The target was a cold shock domain-containing protein from Gammaproteobacteria.

Target sequence: MSERHLGTVKWFNERKGYGFIAQENGDDVFVHYREIRGEGFKTLTEGQRVEFSLTTRDKGPAAEDVAPAD

Starting nanobody, numbered sequentially along the chain: DVQLVESGGGLVNPGGSLRLSCAASGRITSTTAIGWFRQAPGKEREFVVAIYRDGETLDAVSLEGRFTISRDNAKNTVYLQINSLRPEDTAVYYCASWDIRRDGPNSDDDEFYYWGQGTLVTVSS

Predicted complex (target, then binder):
Amino acid sequence: MSERHLGTVKWFNERKGYGFIAQENGDDVFVHYREIRGEGFKTLTEGQRVEFSLTTRDKGPAAEDVAPAD
Amino acid sequence: DVQLVESGGGLVNPGGSLRLSCAASGRITSTTAIGWFRQAPGKEREFVVAIYRDGETLDAVSLEGRFTISRDNAKNTVYLQINSLRPEDTAVYYCASWDIRRDGPNSDDDEFYYWGQGTLVTVSS
């Protein structure tokens, strides 16, 4: 069972296909549109609550398998 | 303080291919993206694609699959391979560099981006 983190979308730029998720504790987390769960046009909205798997990349914390938080 | 020099633009036939180069120098870190924007006549500049030092890429959602970016870290040079060129791809292509941690939702006119001079790609009709 992978650990899931909860966060709030800080911003997402649909044209560039990336954005950042704010965590309650910790640095902002990078999210690429390919990691957004689902099909079709993948995007996120400022203020949207999301859950995700956290990984650390050369460029810093990054989100994988990003889904709406229920 | 990043300097960017583009090359490889020119006139091509529809269906042709072109490879653009962007030689980068200056401060390049793990959070530095280097990529491509384009501006067609009468249009706003639009994001095309970018790549990080670790080789991970960012693609414009609307252009995914049409453009391939690669990077030679030893030369700090980024390449854009454009295949199956169409007349609507005619534009000035700009290499750009920015720190993804300092980016924002409206970064097209961001004062913290570094820009090359641009290279013209013309696809004949």
């Amino acid at each position: 069972m992978s650990e899931r983190h909860l966060g709030t979308v800080k911003w997402f730029n649909e044209r560039k296909g990336y954005g950042f998720i704010a965590q309650e504790n910790g640095d902002d987390v990078f999210v690429h549109y390919r990691e957004i769960r689902g099909e079709g046009f993948k995007t996120l909205t400022e203020g949207q609550r999301v859950e995700f798997s956290l990984t650390t990349r050369d460029k810093g914390p990054a989100a994988e398998d990003v889904a709406p938080a229920d | 303080d990043v300097q960017l020099v583009e090359s490889g633009g020119g006139l091509v036939n529809p269906g042709g291919s072109l490879r653009l180069s962007c030689a980068a120098s200056g401060r390049i870190t793990s959070t530095t993206a280097i990529g491509w924007f384009r501006q067609a006549p009468g249009k706003e500049r639009e994001f095309v694609v970018a790549i990080y030092r670790d080789g991970e890429t960012l693609d414009a959602v609307s252009l995914e699959g049409r453009f391939t970016i690669s990077r030679d870290n030893a030369k700090n040079t980024v390449y854009l391979q454009i295949n199956s060129l169409r007349p609507e791809d005619t534009a000035v292509y700009y290499c750009a560099s920015w720190d993804i941690r300092r980016d924002g939702p409206n970064s097209d006119d961001d004062e913290f981006y570094y820009w090359g001079q641009g290279t013209l790609v013309t696809v004949s009709s």

All structures and outcomes described here were predicted by computation, and none was measured in an assay.

## Step 1: G104H

As a variant of the starting design, the first baseline, G104H was predicted to bind equally well. The glycine in CDR3 only grazed target W11 and N13, and the histidine only grazed N13. The added ring found no substantial partner, and the mutation was not kept.

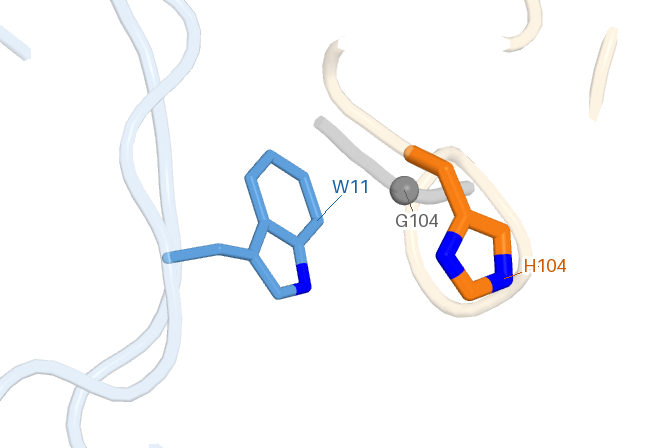
G104H near target W11, with the old residue in gray, the new one in orange and the target in blue. In every panel, a dashed line is a polar contact in that particular model; a bond that most other predictions lack is treated as absent in the text.

## Step 2: D108Y

For D108Y, the prediction was no likely change in binding. The CDR3 aspartate had formed a salt bridge with target R15, whereas tyrosine made no lasting contact. Binder E44 paired with R15 instead, which may have offset the loss. The baseline stayed as it was.

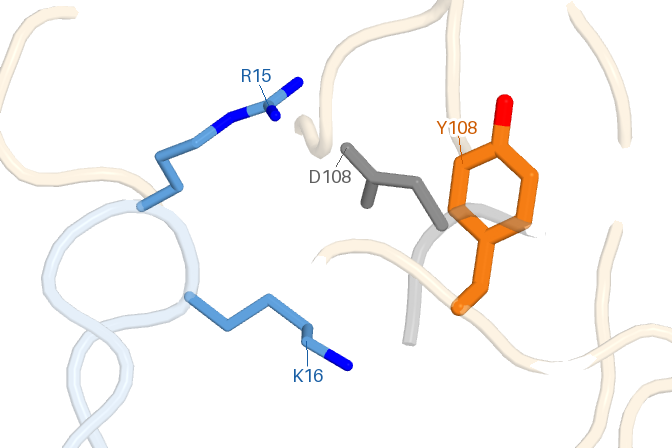
D108Y with target R15 and K16.

## Step 3: T31Y

The binder was changed by T31Y, and predicted binding was enhanced. Threonine and tyrosine at this CDR1 position both lay against target K59, but a broad ring can cover more of a lysine's hydrocarbon stem, a plausible source of the gain.

Elsewhere, binder L58 and W98 settled against target K16, and L58 left target H32. The gain came even though binder R101 lost its hydrogen bonds to the target backbone and binder D54 approached the like charge of target D58. T31Y joined the baseline.

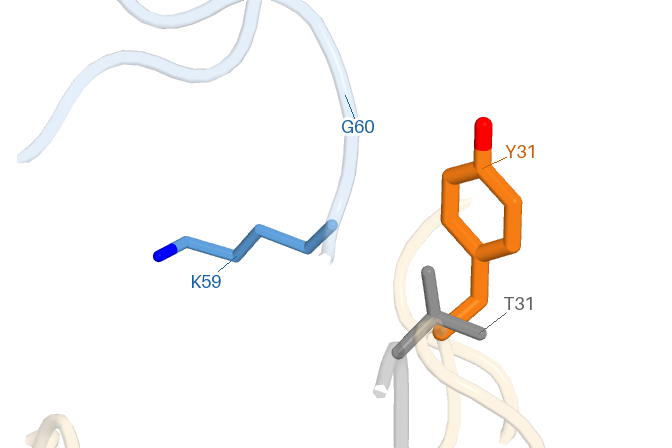
T31Y with target K59 and G60.

## Step 4: D109S

The D109S variant's predicted affinity probably stayed level with the baseline. Neither aspartate nor serine at this CDR3 position engaged the target consistently, so removing the charge apparently cost nothing and gained nothing. D109 was retained.

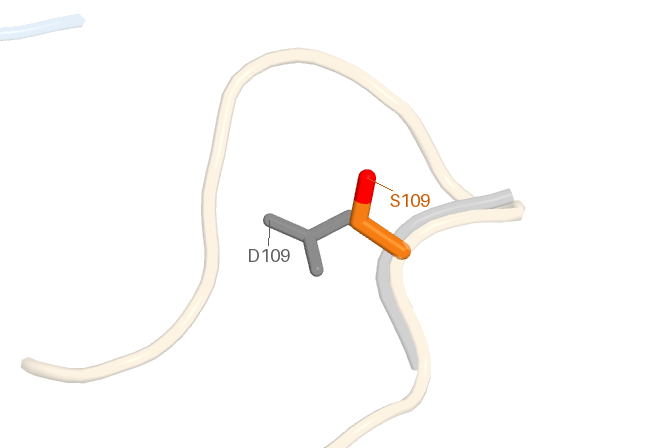
D109S, with no target residue near enough to be drawn.

## Step 5: Y113I

Y113I probably impaired binding in the model. The CDR3 tyrosine had both rested against target K16 and hydrogen-bonded to it. Isoleucine, shorter and without a polar group, lost touch with the target. Binder D103 gained packing against K16, but this seemingly could not replace the ring and its hydroxyl. The baseline kept Y113.

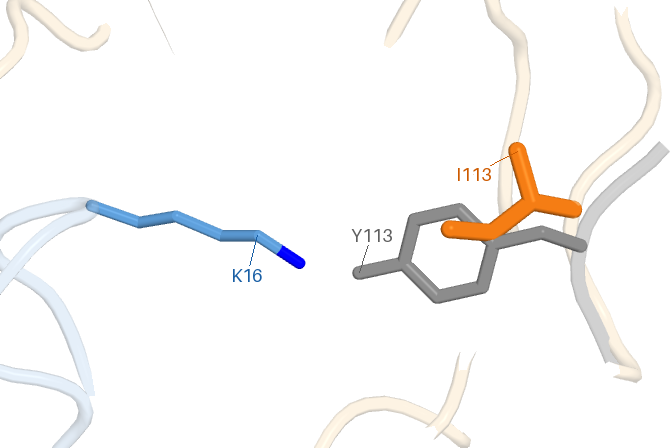
Y113I with target K16.

## Step 6: Y52L

As a variant of the baseline, Y52L was a stronger predicted binder. The CDR2 tyrosine had touched target F30 and K59, while leucine touched only K59. Binder L58 also parted from target K16, and binder E64 lost a salt bridge with target R34.

These losses do not explain an improvement. One possibility is that the ring had been too bulky for the site and a smaller side chain fitted more easily. Y52L was carried forward with T31Y.

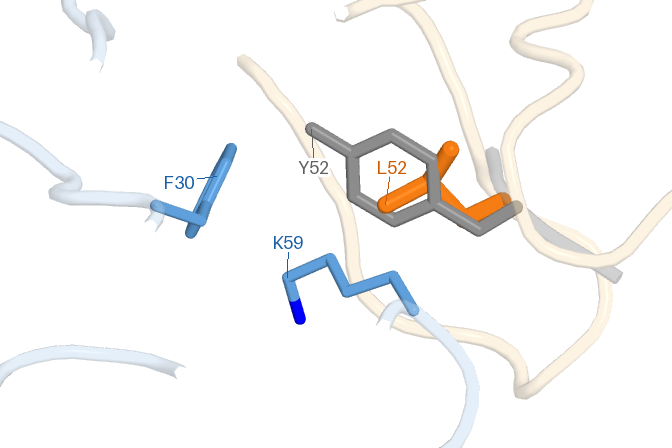
Y52L with target F30 and K59.

## Step 7: N106L

The computed verdict on N106L was that binding likely did not change. Asparagine and leucine alike only brushed target N13 from CDR3, suggesting that polarity mattered little at so marginal a contact. The mutation was set aside.

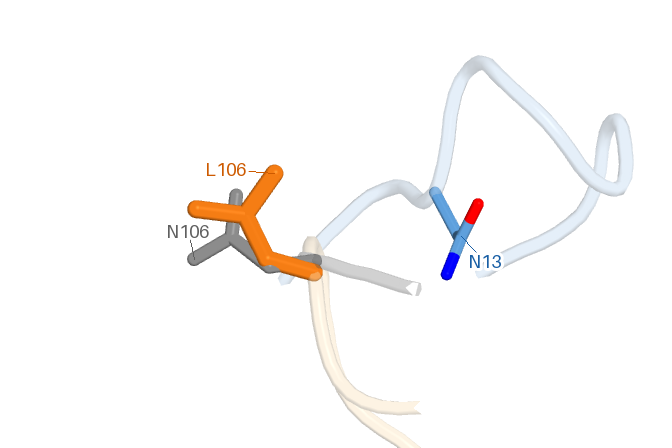
N106L with target N13.

## Step 8: I100V

The mutation I100V was introduced, with no net effect on predicted binding. In CDR3, isoleucine had nestled against target Y18, F20, F30 and K59. Valine, one carbon smaller, reached only Y18 and F20. A branched hydrophobic side chain on those rings appeared sufficient, but I100 remained in the baseline.

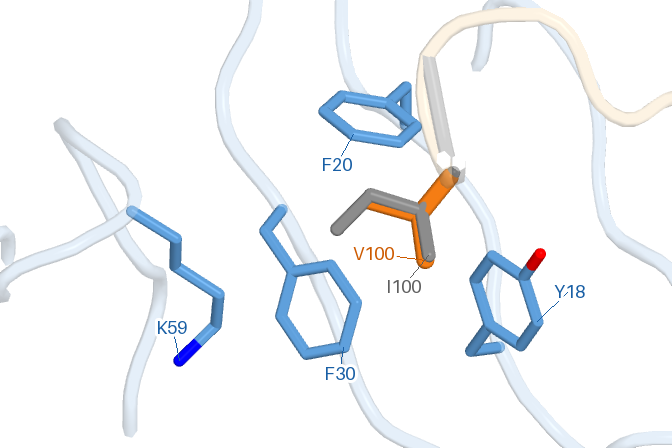
I100V with target Y18, F20, F30 and K59.

## Step 9: R101T+D103E

The R101T+D103E variant's modelled affinity probably sank below the baseline. Both mutations lay in CDR3. The long arginine had leaned on target F20, which threonine scarcely reached. Glutamate preserved the aspartate's salt bridge to target K16, hydrogen bond to Y18 and packing against W11. It added hydrogen bonds to target W11 and N13, and packed against K16 in place of Y18.

Elsewhere, binder I100 lost target K59, while binder E56 and T57 gained contacts with target F30 and H32, respectively. Uncovering F20 or accommodating the longer acid may have outweighed the new contacts, but neither mutation was tested alone. Both were discarded.

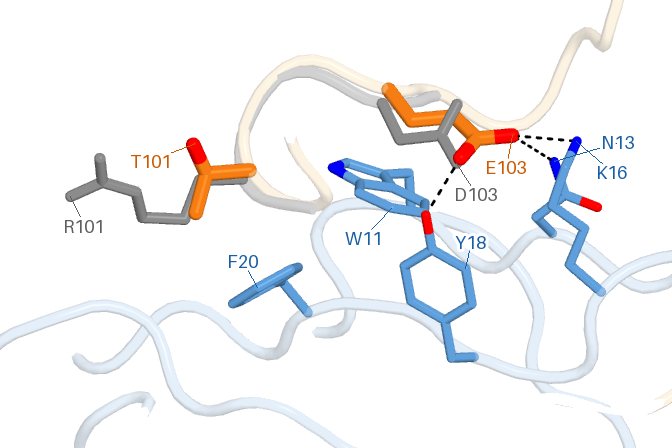
R101T+D103E with target W11, N13, K16, Y18 and F20.

## Step 10: R53N

R53N probably made no difference to predicted binding. The CDR2 arginine had formed a salt bridge with target D58, which the shorter, neutral asparagine hardly touched. Surface ion pairs often contribute little because water solvates the separated charges well, and that may have applied here. R53 stayed.

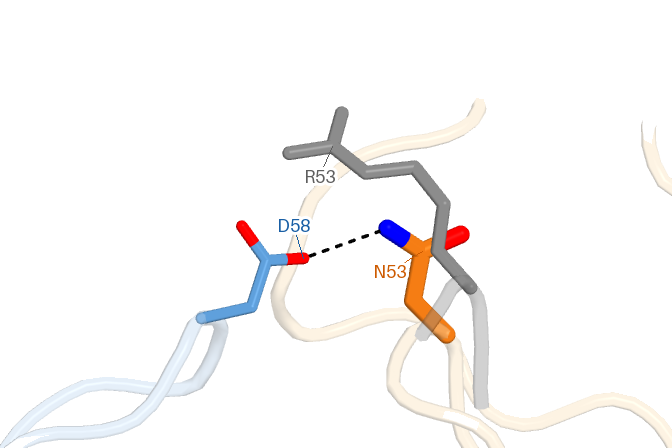
R53N with target D58.

## Step 11: E56L

The E56L variant was computed to be as effective a binder as the baseline. This CDR2 position exchanged salt bridges with target R57 and K59 for packing against target F30 and H32. Binder T57 gained a backbone hydrogen bond to H32, while binder V61 left target Y33. Nonpolar contact seemed roughly to repay the lost charge pairing, and the mutation was not adopted.

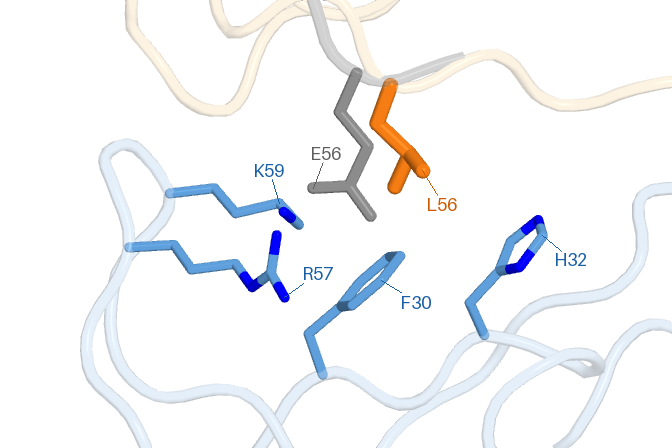
E56L with target F30, H32, R57 and K59.

## Step 12: S30D

For S30D, the model indicated that binding was likely unchanged. The CDR1 serine had hydrogen-bonded to the backbone of target D58. Aspartate stayed against D58 but lost that bond and brought like charges together, and the salt bridge from binder R53 to D58 also disappeared. The contacts do not explain why this was tolerated. S30 was retained.

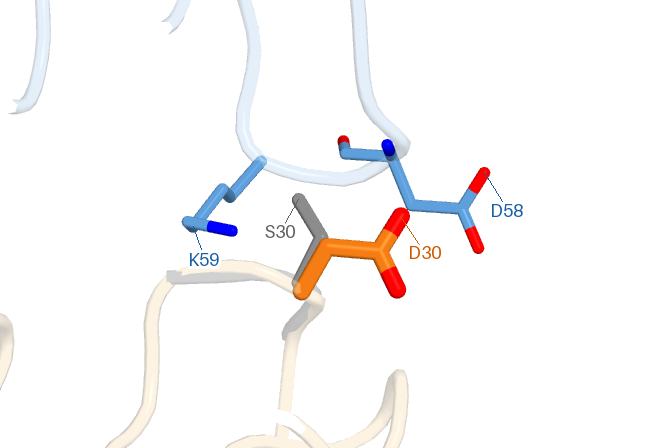
S30D with target D58 and K59.

## Step 13: P105R

The binder was altered by P105R, and no net effect on predicted binding followed. The CDR3 proline had rested on target W11, whereas arginine made a backbone hydrogen bond to target N13. One contact may have compensated for the other, and the new charge found no salt bridge. The baseline kept P105.

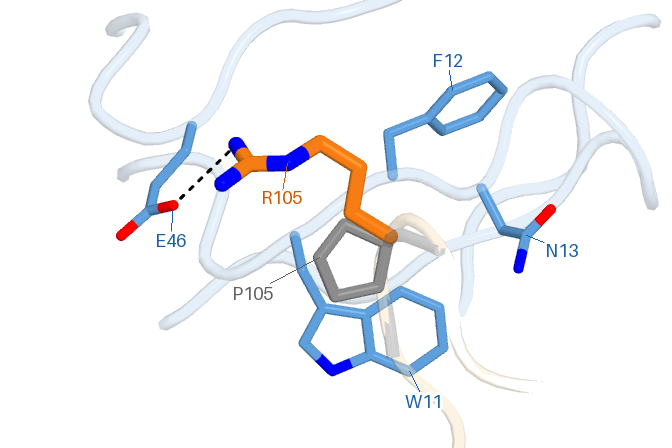
P105R with target W11, F12, N13 and E46.

## Step 14: D54Q+L58N

The expected affinity of D54Q+L58N probably remained level with the baseline. In CDR2, glutamine removed an acid from beside target D58 and only skimmed target K59. Asparagine gave up the leucine's packing against target Y18 and F30 to touch and hydrogen-bond with target H32.

Binder L52 and R53 gained contact with the target's aromatic rings, while binder S30 and Y31 lost contacts with target D58 and K59. Gains and losses may have cancelled, although the individual effects remained unknown. Neither mutation was kept.

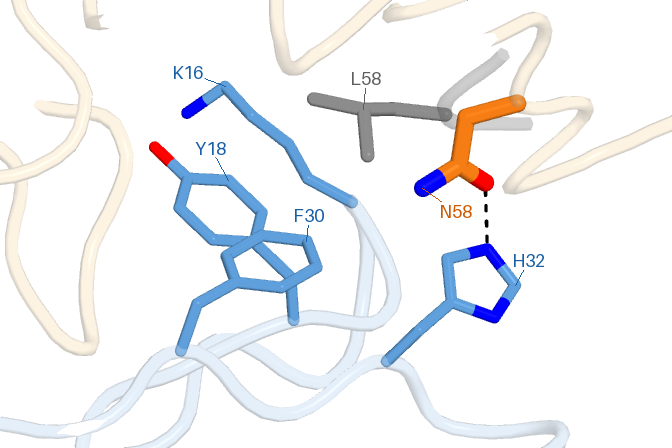
L58N with target K16, Y18, F30 and H32.

## Step 15: Y31R

Y31R probably left modelled binding as it was. Arginine preserved the packing against target K59 but not the hydrogen bond that tyrosine made to its backbone in this baseline. Binder D59 and R101 gained target contacts, while binder R53 and I100 lost some. Since tyrosine had outperformed threonine and arginine matched tyrosine, reach may have mattered more here than aromaticity. Y31 remained.

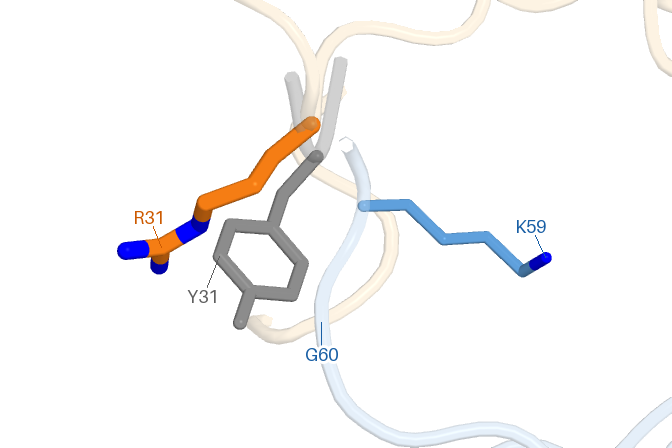
Y31R with target K59 and G60.

## Step 16: L52T+D108K

Relative to the baseline, L52T+D108K was predicted to be a stronger binder. In CDR2, threonine replaced the leucine's packing against target K59 with a hydrogen bond. In CDR3, the aspartate had by now only glancing contact with target R15, and lysine had no stable partner.

Binder framework residue F47 gained packing and a backbone hydrogen bond with target R15, and binder E56 met target H32. Binder F37 left target K16, and binder D59 lost its salt bridge to target R34. A small hydroxyl side chain suited to K59 offered a plausible explanation, but the charge reversal could have acted indirectly, so the credit belonged to the pair. Both mutations were kept.

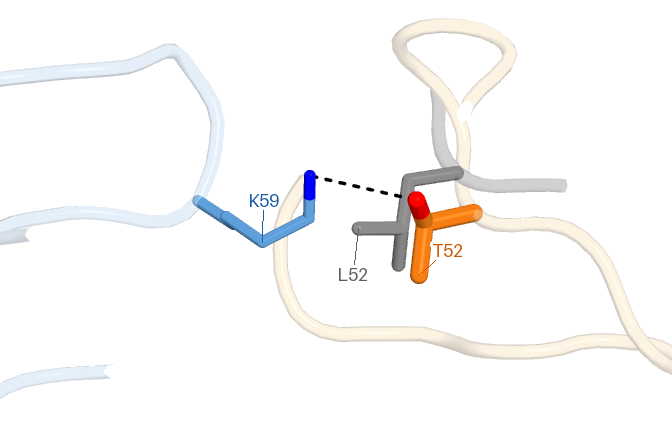
L52T with target K59.

## The resulting design

The best design carried T31Y+Y52T+D108K relative to the start. Its predicted binding was far better than that of the starting nanobody, and its interface was modelled with confidence.

Final sequence: DVQLVESGGGLVNPGGSLRLSCAASGRITSYTAIGWFRQAPGKEREFVVAITRDGETLDAVSLEGRFTISRDNAKNTVYLQINSLRPEDTAVYYCASWDIRRDGPNSKDDEFYYWGQGTLVTVSS

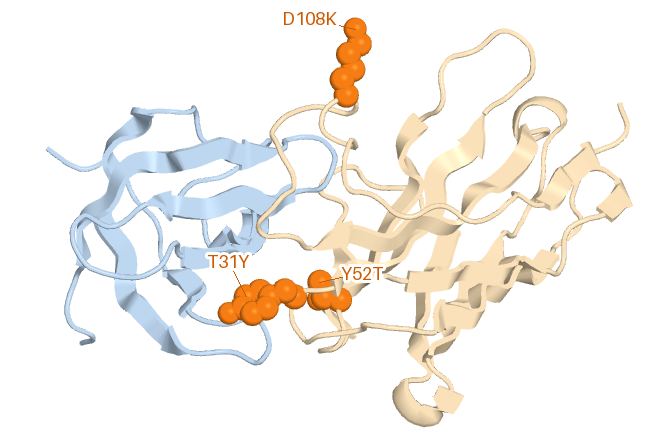
The whole final complex, with the target in pale blue, the binder in pale orange and the side chains that differ from the start as orange spheres.

Around target K59, the predictions favored a large side chain at binder position 31, either tyrosine or arginine, and one smaller than tyrosine at position 52. Leucine served there, and hydrogen-bonding threonine did better when accompanied by D108K.

Across target K16 and the aromatic surface of W11, Y18, F20 and F30, they favored preserving the main CDR3 contacts: a branched hydrophobic residue at binder position 100, R101 and D103 together, and a tyrosine at 113 able to hydrogen-bond with K16. The side chains at binder positions 30, 53, 56, 104 to 106 and 109 tolerated the substitutions tried without benefit. The changes to avoid, by these predictions, were restoring the bulky tyrosine at 52, replacing Y113 with a shorter nonpolar residue, and combining a shorter side chain at 101 with a longer acid at 103.